Shaping an antibody against ribosomal protein bS16

A serine at the start of a helix sat at the heart of this site, flanked by basic side chains and touched by two heavy-chain loops. It belonged to the target, small ribosomal subunit protein bS16 from a Candidatus Acetothermia bacterium. The structures were computed, and every effect on binding came from calculation rather than experiment.

The target sequence was: MAAKIRLKKVGRKGQASYRVVVLDGRKPRDAKVVDDLGFYDPKTDPATYEVKNDAALKWLMDGAKATSAVRDILSRAGVMAAWDAAKREQVASKGK

The starting antibody Fv was: VH: EVQLVESGGGLVQPGGSLRLSCAASGFDIDDYDIHWVRQAPGKGLEWVGLIITELGIPIYDPKFQDRATISADNSKNTAYLQMNSLRAEDTAVYYCARYRIFKFDYWGQGTLVTVSS VL: DIQMTQSPSSLSASVGDRVTITCRASRDIRSSANWYQQKPGKAPKVLIYYANNLAEGVPSRFSGSGSGTDYTLTISSLQPEDFATYYCLQTYSTRFTFGQGTKVEIK

Predicted complex (target, then binder):
Amino acid sequence: MAAKIRLKKVGRKGQASYRVVVLDGRKPRDAKVVDDLGFYDPKTDPATYEVKNDAALKWLMDGAKATSAVRDILSRAGVMAAWDAAKREQVASKGK
Amino acid sequence: EVQLVESGGGLVQPGGSLRLSCAASGFDIDDYDIHWVRQAPGKGLEWVGLIITELGIPIYDPKFQDRATISADNSKNTAYLQMNSLRAEDTAVYYCARYRIFKFDYWGQGTLVTVSS
Amino acid sequence: DIQMTQSPSSLSASVGDRVTITCRASRDIRSSANWYQQKPGKAPKVLIYYANNLAEGVPSRFSGSGSGTDYTLTISSLQPEDFATYYCLQTYSTRFTFGQGTKVEIK
Repeated sequence: MAAKIRLKKVGRKGQASYRVVVLDGRKPRDAKVVDDLGFYDPKTDPATYEVKNDAALKWLMDGAKATSAVRDILSRAGVMAAWDAAKREQVASKGK
Repeated sequence: EVQLVESGGGLVQPGGSLRLSCAASGFDIDDYDIHWVRQAPGKGLEWVGLIITELGIPIYDPKFQDRATISADNSKNTAYLQMNSLRAEDTAVYYCARYRIFKFDYWGQGTLVTVSS
Repeated sequence: DIQMTQSPSSLSASVGDRVTITCRASRDIRSSANWYQQKPGKAPKVLIYYANNLAEGVPSRFSGSGSGTDYTLTISSLQPEDFATYYCLQTYSTRFTFGQGTKVEIK
């Protein structure tokens, strides 16, 4: 029942905007947005985004699962590298 | 196991249309972008476009913008490419591919479309 | 949008040779470059992603380098199974672009 980090379309057709959001993985179909991590615009070239890196990292450390598109965004933002480093540090401190 | 299977190729007349399917198994296409890439006989790879499956948004190379439609049906775990106003230059093997972490990690076997009068 | 100019178009080489293939992007692609191998009648296979990461199962004789606009695929000691066509790909733009390909042939 891990939270899911995914893209979400908001606003009306023709003037839609896209957000990187965290959904409550415990709810079926109509999952509730529990956090909003920033914006994403796939229509620009290159795509543009602004993500709350520390919040995204915290959700990943708490077991949230990201879609492939979100993982690409977070990798470009440096969040996935920070997550890997945090996991390695966590394992090293437990192993002493 | 992850698999992509294209279908719907064949012989079509100039001015006609095609609708190709990319059936996915071993993963949920709602979690991955699906891309279409084609290759004319003896030629290089040409990117056609993608579907951002979780948003339902297609992105196209400008060359195809006005006559291609890329879509997905998540209930069938299948992506689609439709092209209209076909020309001889559209003769190619059409591949679908899954995009994951900066790379195309799985490709289908391709389906041949021949545009000939 | 972003053009990928691949060089050379073809080359002939012997087993054991060091082979270098280059791609130049028309603008900075922030290391978002892939390299693909394709043999006749087969789908392409990824070798290198994000400029210099070796894909799973790819032999260590393959390597990638570069940044900005200039990217290189190197095969340190060419093997018989490496005679194929190679493509670079940029993934920085929302619209991906392949290079035109480099055919590597036996001398």

Numbering runs sequentially along each chain. H: and L: mark the antibody's heavy and light chains, and target residues, such as that serine, S68, have no prefix. Each design was built on and compared with the template, the best design up to that point.

We begin with H:Y32F and L:S93P. The tyrosine, in CDR-H1, had rested against S68, and the serine, in CDR-L3, had hydrogen-bonded to D45. The result was a large predicted loss, with no reliable binding pose. Both substitutions removed a hydroxyl, and proline also restricts the backbone, but their effects could not be separated.

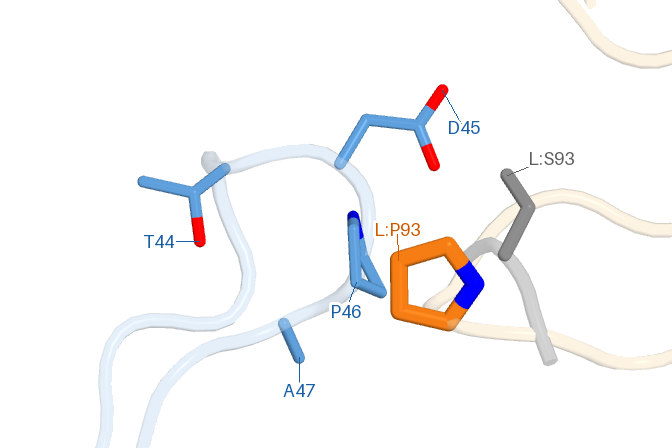
L:S93P laid onto the template's pose near target D45 and P46, with the old side chain gray, the new one orange and the target blue. Only one of the repeated predictions is pictured each time, with dashes for its possible hydrogen bonds; some don't hold up in repeat predictions, and the text doesn't count them.

The second design paired H:Y32Q, replacing the ring against S68, with L:T94V, replacing a threonine against A47. It ranked far lower and could not be placed with confidence. Losing the tyrosine again cast suspicion on that position, although the valine might also have contributed.

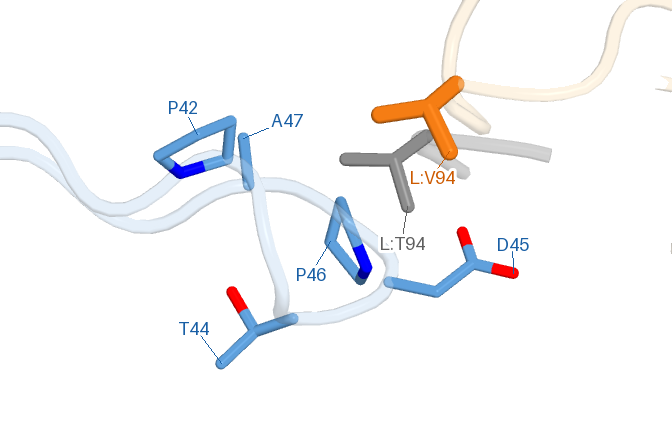
L:T94V beside target D45, P46 and A47.

Next came H:I101S, in CDR-H3, and L:S32L, in CDR-L1. The isoleucine had leaned on R71, and the serine had hydrogen-bonded to R76. Together they were predicted to improve binding, and both entered the template. Yet H:S101 only grazed S68, R71 and D72, and L:L32 only brushed R76. These contacts did not explain the gain.

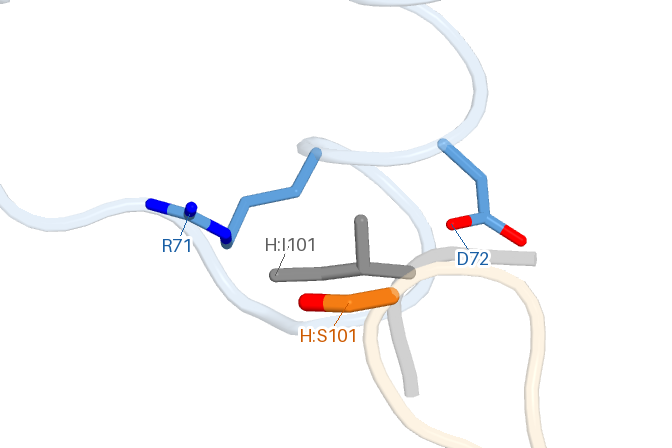
H:I101S beside target R71 and D72.

H:I52W changed a CDR-H2 isoleucine that lay against P42. This single substitution was expected to hurt badly, and no dependable pose emerged. Tryptophan's broad, rigid rings probably needed more room than this spot offered.

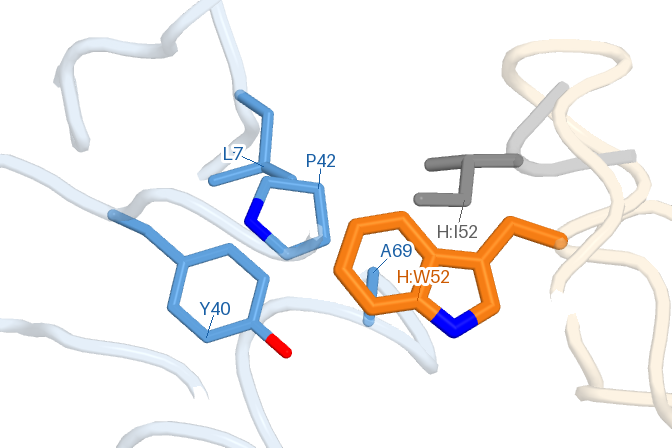
H:I52W among target L7, Y40, P42 and A69.

The following design combined H:D30N, H:E54D and H:S101M. H:D30 had formed salt bridges with R6 and R29, while H:S101 had sat lightly against the helix. H:E54 had hydrogen-bonded to T67 and the L7 backbone, and through its own backbone to R6 and R29. The design ranked far lower, without a credible pose. Aspartate keeps glutamate's charge but may have been too short to reach its partners; the other substitutions remained suspects too.

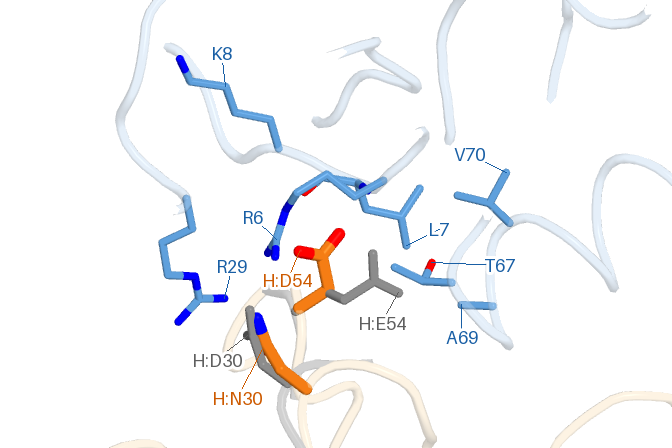
H:E54D and H:D30N laid onto the template's pose near target R6, L7, R29 and T67.

H:R100E reversed a charge in CDR-H3. The arginine had just skimmed S68, and in the starting design it had lain close to R71. The outcome was a predicted gain, and the template took the glutamate. It formed a salt bridge with R71 and a hydrogen bond with S68, although H:L55 lost contact with K9. An acid evidently suited this basic neighborhood better than another positive charge.

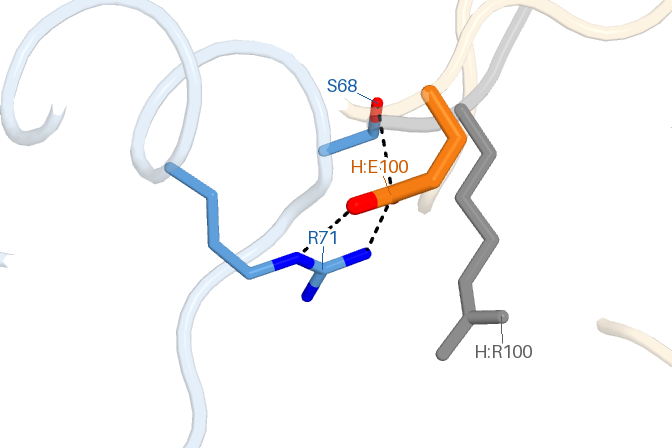
H:R100E beside target S68 and R71.

L:N52S altered a CDR-L2 residue with no persistent target contact. The ranking hardly moved, and the template stayed. Serine found no partner either, presumably because the position lay outside the interface.

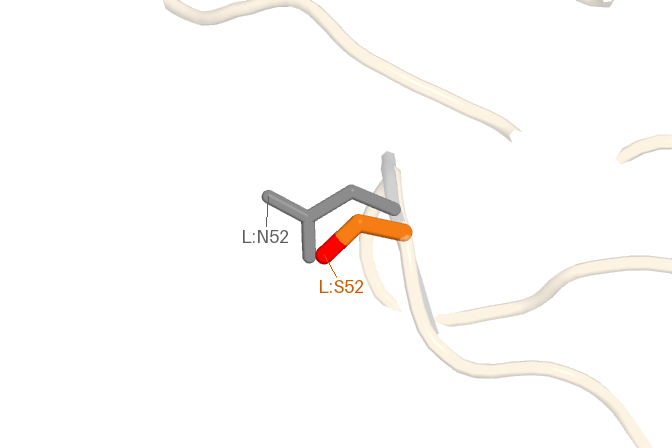
L:N52S, with no target residue close enough to be drawn.

Then came H:D33P, H:L55I and L:T94N. The aspartate had grazed A69, and the leucine had nestled against L7, K8 and Y18. The threonine had touched P46 and A47, with its backbone bonded to D45. This combination was expected to help, and it became the template. Proline lightly touched S68 and A69, while isoleucine kept leucine's partners. Asparagine retained the bond to D45 and added hydrogen bonds to the backbone of P42, K43 and T44. An amide suits an exposed loop backbone, making this a plausible source of the gain, but it was never tested alone.

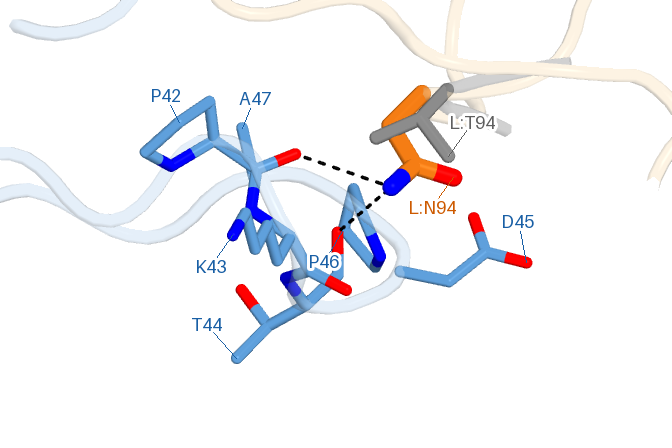
L:T94N beside the target loop from P42 to A47.

H:D31G, H:E54L and L:Y92R followed. H:D31 had made a salt bridge with K4 and a backbone-to-backbone bond with S68. H:E54 had bonded to R6, L7 and T67, and L:Y92 had covered P46. The predicted loss was large, and the pose became uncertain. Removing two acids from a basic surface was a likely cause, particularly as leucine's side chain cannot hydrogen-bond, though the added arginine could not be cleared.

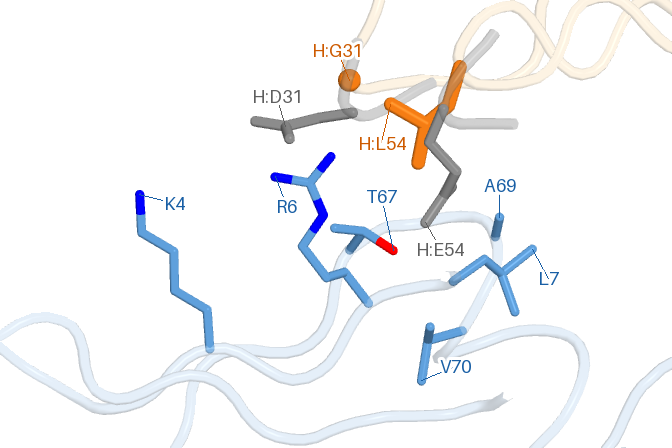
H:E54L and H:D31G near target K4, R6, L7 and T67.

H:D30N returned, now with L:Y92K, replacing the salt bridge partner of R6 and the ring on P46. Predicted binding was essentially unchanged, so neither was kept. Asparagine only brushed R6 and lysine skimmed P46 and R76, while H:I57 picked up contacts with P42 and K43. The salt bridge appeared dispensable, which pointed toward H:E54D or H:S101M in the earlier design containing H:D30N.

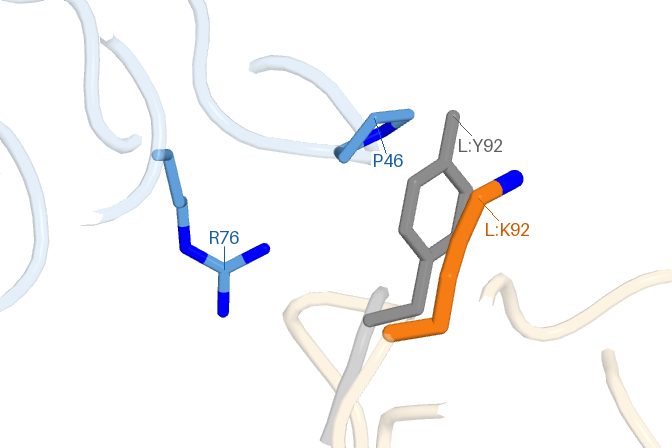
L:Y92K near target P46 and R76.

Another design joined H:I52L, L:Y92F and L:N94Y, at positions touching P42, P46 and the P42 to D45 stretch, respectively. It ranked level with the template and was set aside. Leucine still met P42, supporting the idea that tryptophan had been too bulky. Tyrosine lost asparagine's hydrogen bonds, and L:R95 lost its salt bridge with D45. Possibly in compensation, the L:F92 backbone bonded to R76, H:I59 reached P42, and L:S93 reached P46.

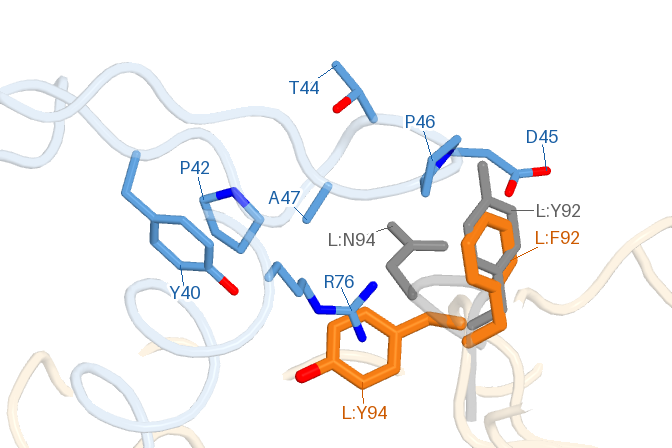
L:N94Y and L:Y92F near target P42, D45, P46 and R76.

H:Y32E, H:Y99E and L:S93G came next. H:Y32 had rested on S68, and L:S93 had bonded to D45. H:Y99 had packed against and bonded to D72, with its backbone bonded to S68. The set was predicted to impair binding and was dropped. H:E32 gained a salt bridge with R71, but H:E99 sat near the like charge of D72. Glycine made only faint contact, and H:E100 lost its bond to S68. Repulsion may have contributed, since this helix carried an acid right beside its arginine.

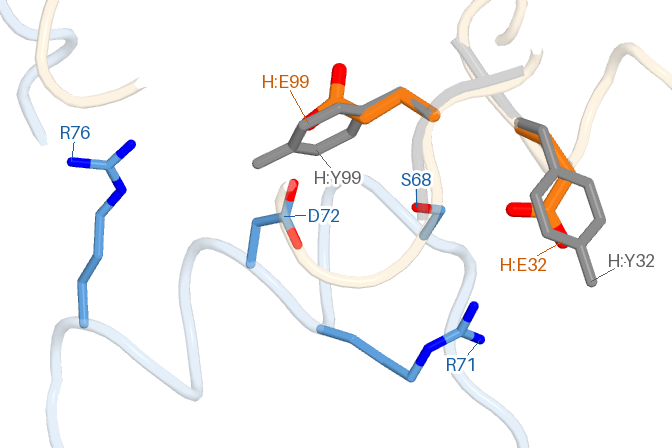
H:Y99E and H:Y32E near target S68, R71 and D72.

H:Y99S changed just the tyrosine that lay against D72. There was no appreciable predicted effect, and the template stood. The backbone bond to S68 survived, while the D72 contacts and the bond from H:E100 to S68 disappeared. The ring apparently added little.

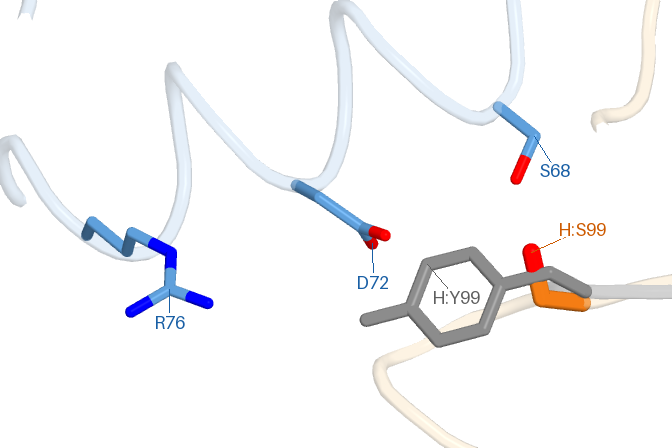
H:Y99S near target S68 and D72.

H:Y99N put an amide in place of that same partner of D72. It too ranked about even and was not adopted. The contacts changed as they had with serine, suggesting that the position worked mainly through its backbone and accepted uncharged polar side chains.

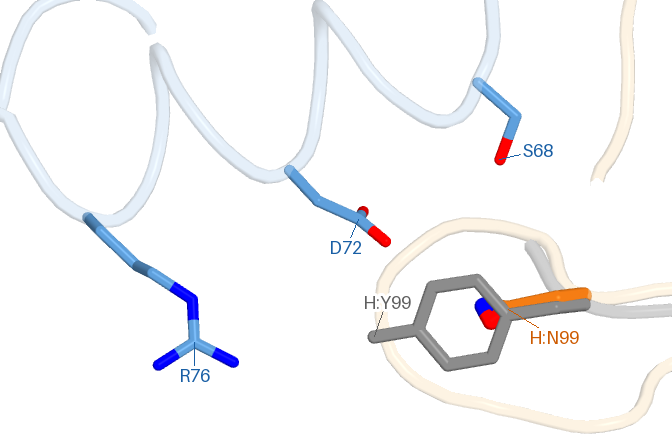
H:Y99N near target S68 and D72.

H:F102K replaced a CDR-H3 ring spread over D72, S75 and R76. It was expected neither to help nor to hurt, and phenylalanine stayed. Lysine hydrogen-bonded to S75, while H:Y99 lost its bond to D72. On this polar surface, a new hydrogen bond may have offset the lost packing.

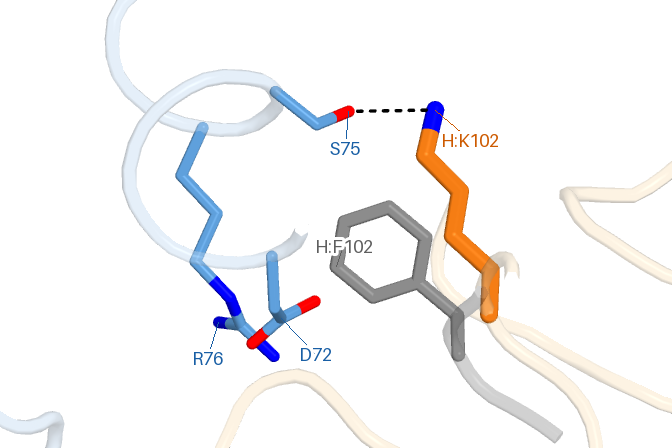
H:F102K beside target D72, S75 and R76.

H:D30S, L:L32M and L:Y92F altered the salt bridge partner of R6, a leucine grazing R76 and the ring on P46. The design ranked alongside the template without replacing it. Serine had no lasting contact, again suggesting that H:D30 was optional. Methionine settled against R76, and phenylalanine kept P46 while its backbone bonded to R76, but these additions brought no net predicted gain.

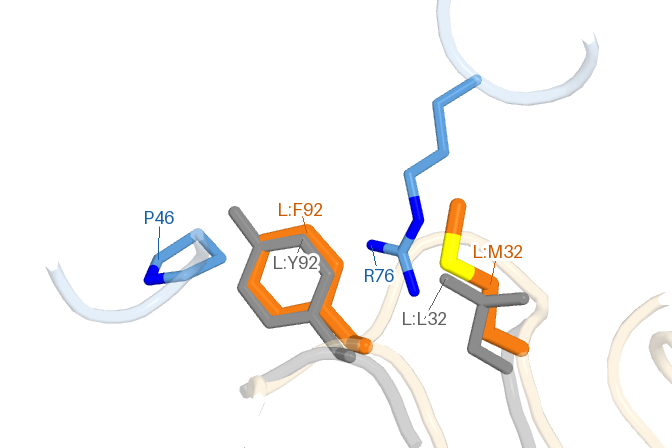
L:Y92F and L:L32M near target P46 and R76.

H:F102L and L:S93T changed the ring over D72, S75 and R76 and the serine bonded to D45. Predicted binding held steady, and so did the template. Leucine touched S75 and bonded through its backbone to D72, while threonine simply rested on D45. H:S101 engaged the helix more closely, but H:I55 lost K8 and H:E100 lost its bond to S68. The exchanges seemed to balance.

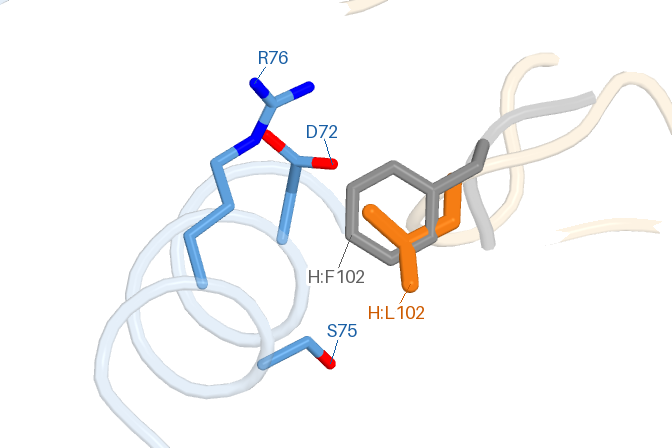
H:F102L beside target D72, S75 and R76.

The best design overall was therefore the eighth, carrying H:D33P, H:L55I, H:R100E, H:I101S, L:S32L and L:T94N. It ranked far higher than the start and had a confidently modelled interface.

Its sequence was: VH: EVQLVESGGGLVQPGGSLRLSCAASGFDIDDYPIHWVRQAPGKGLEWVGLIITEIGIPIYDPKFQDRATISADNSKNTAYLQMNSLRAEDTAVYYCARYESFKFDYWGQGTLVTVSS VL: DIQMTQSPSSLSASVGDRVTITCRASRDIRSLANWYQQKPGKAPKVLIYYANNLAEGVPSRFSGSGSGTDYTLTISSLQPEDFATYYCLQTYSNRFTFGQGTKVEIK

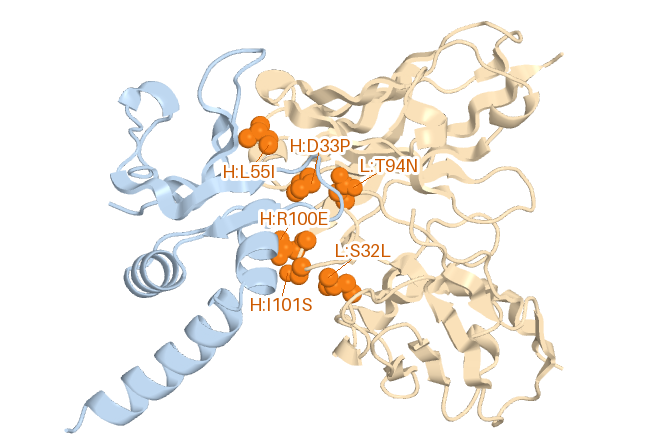
The final complex, with the target pale blue, the antibody pale orange and side chains that differ from the start as orange spheres.

So what did this target want? The predictions favored acids facing its basic residues. The clearest case was glutamate at H:100, opposite R71, the only gain traced to one substitution. They also favored keeping H:D31 against K4, H:E54 against L7 and T67, and H:Y32 against S68, although these were only ever changed in combination. Medium aliphatic side chains suited H:52, on P42, and H:55, on L7, K8 and Y18. The loop around D45 was held by the polar L:S93, L:N94 and L:R95, though asparagine was not indispensable.

H:30, H:102 and L:92 tolerated varied side chains, and H:99 accepted uncharged polar ones while its backbone held S68. The predictions argued against tryptophan at H:52 and arginine at H:100 and, more tentatively, against shortening or neutralizing H:E54, putting proline at L:93, or placing an acid at H:99 beside the target's D72.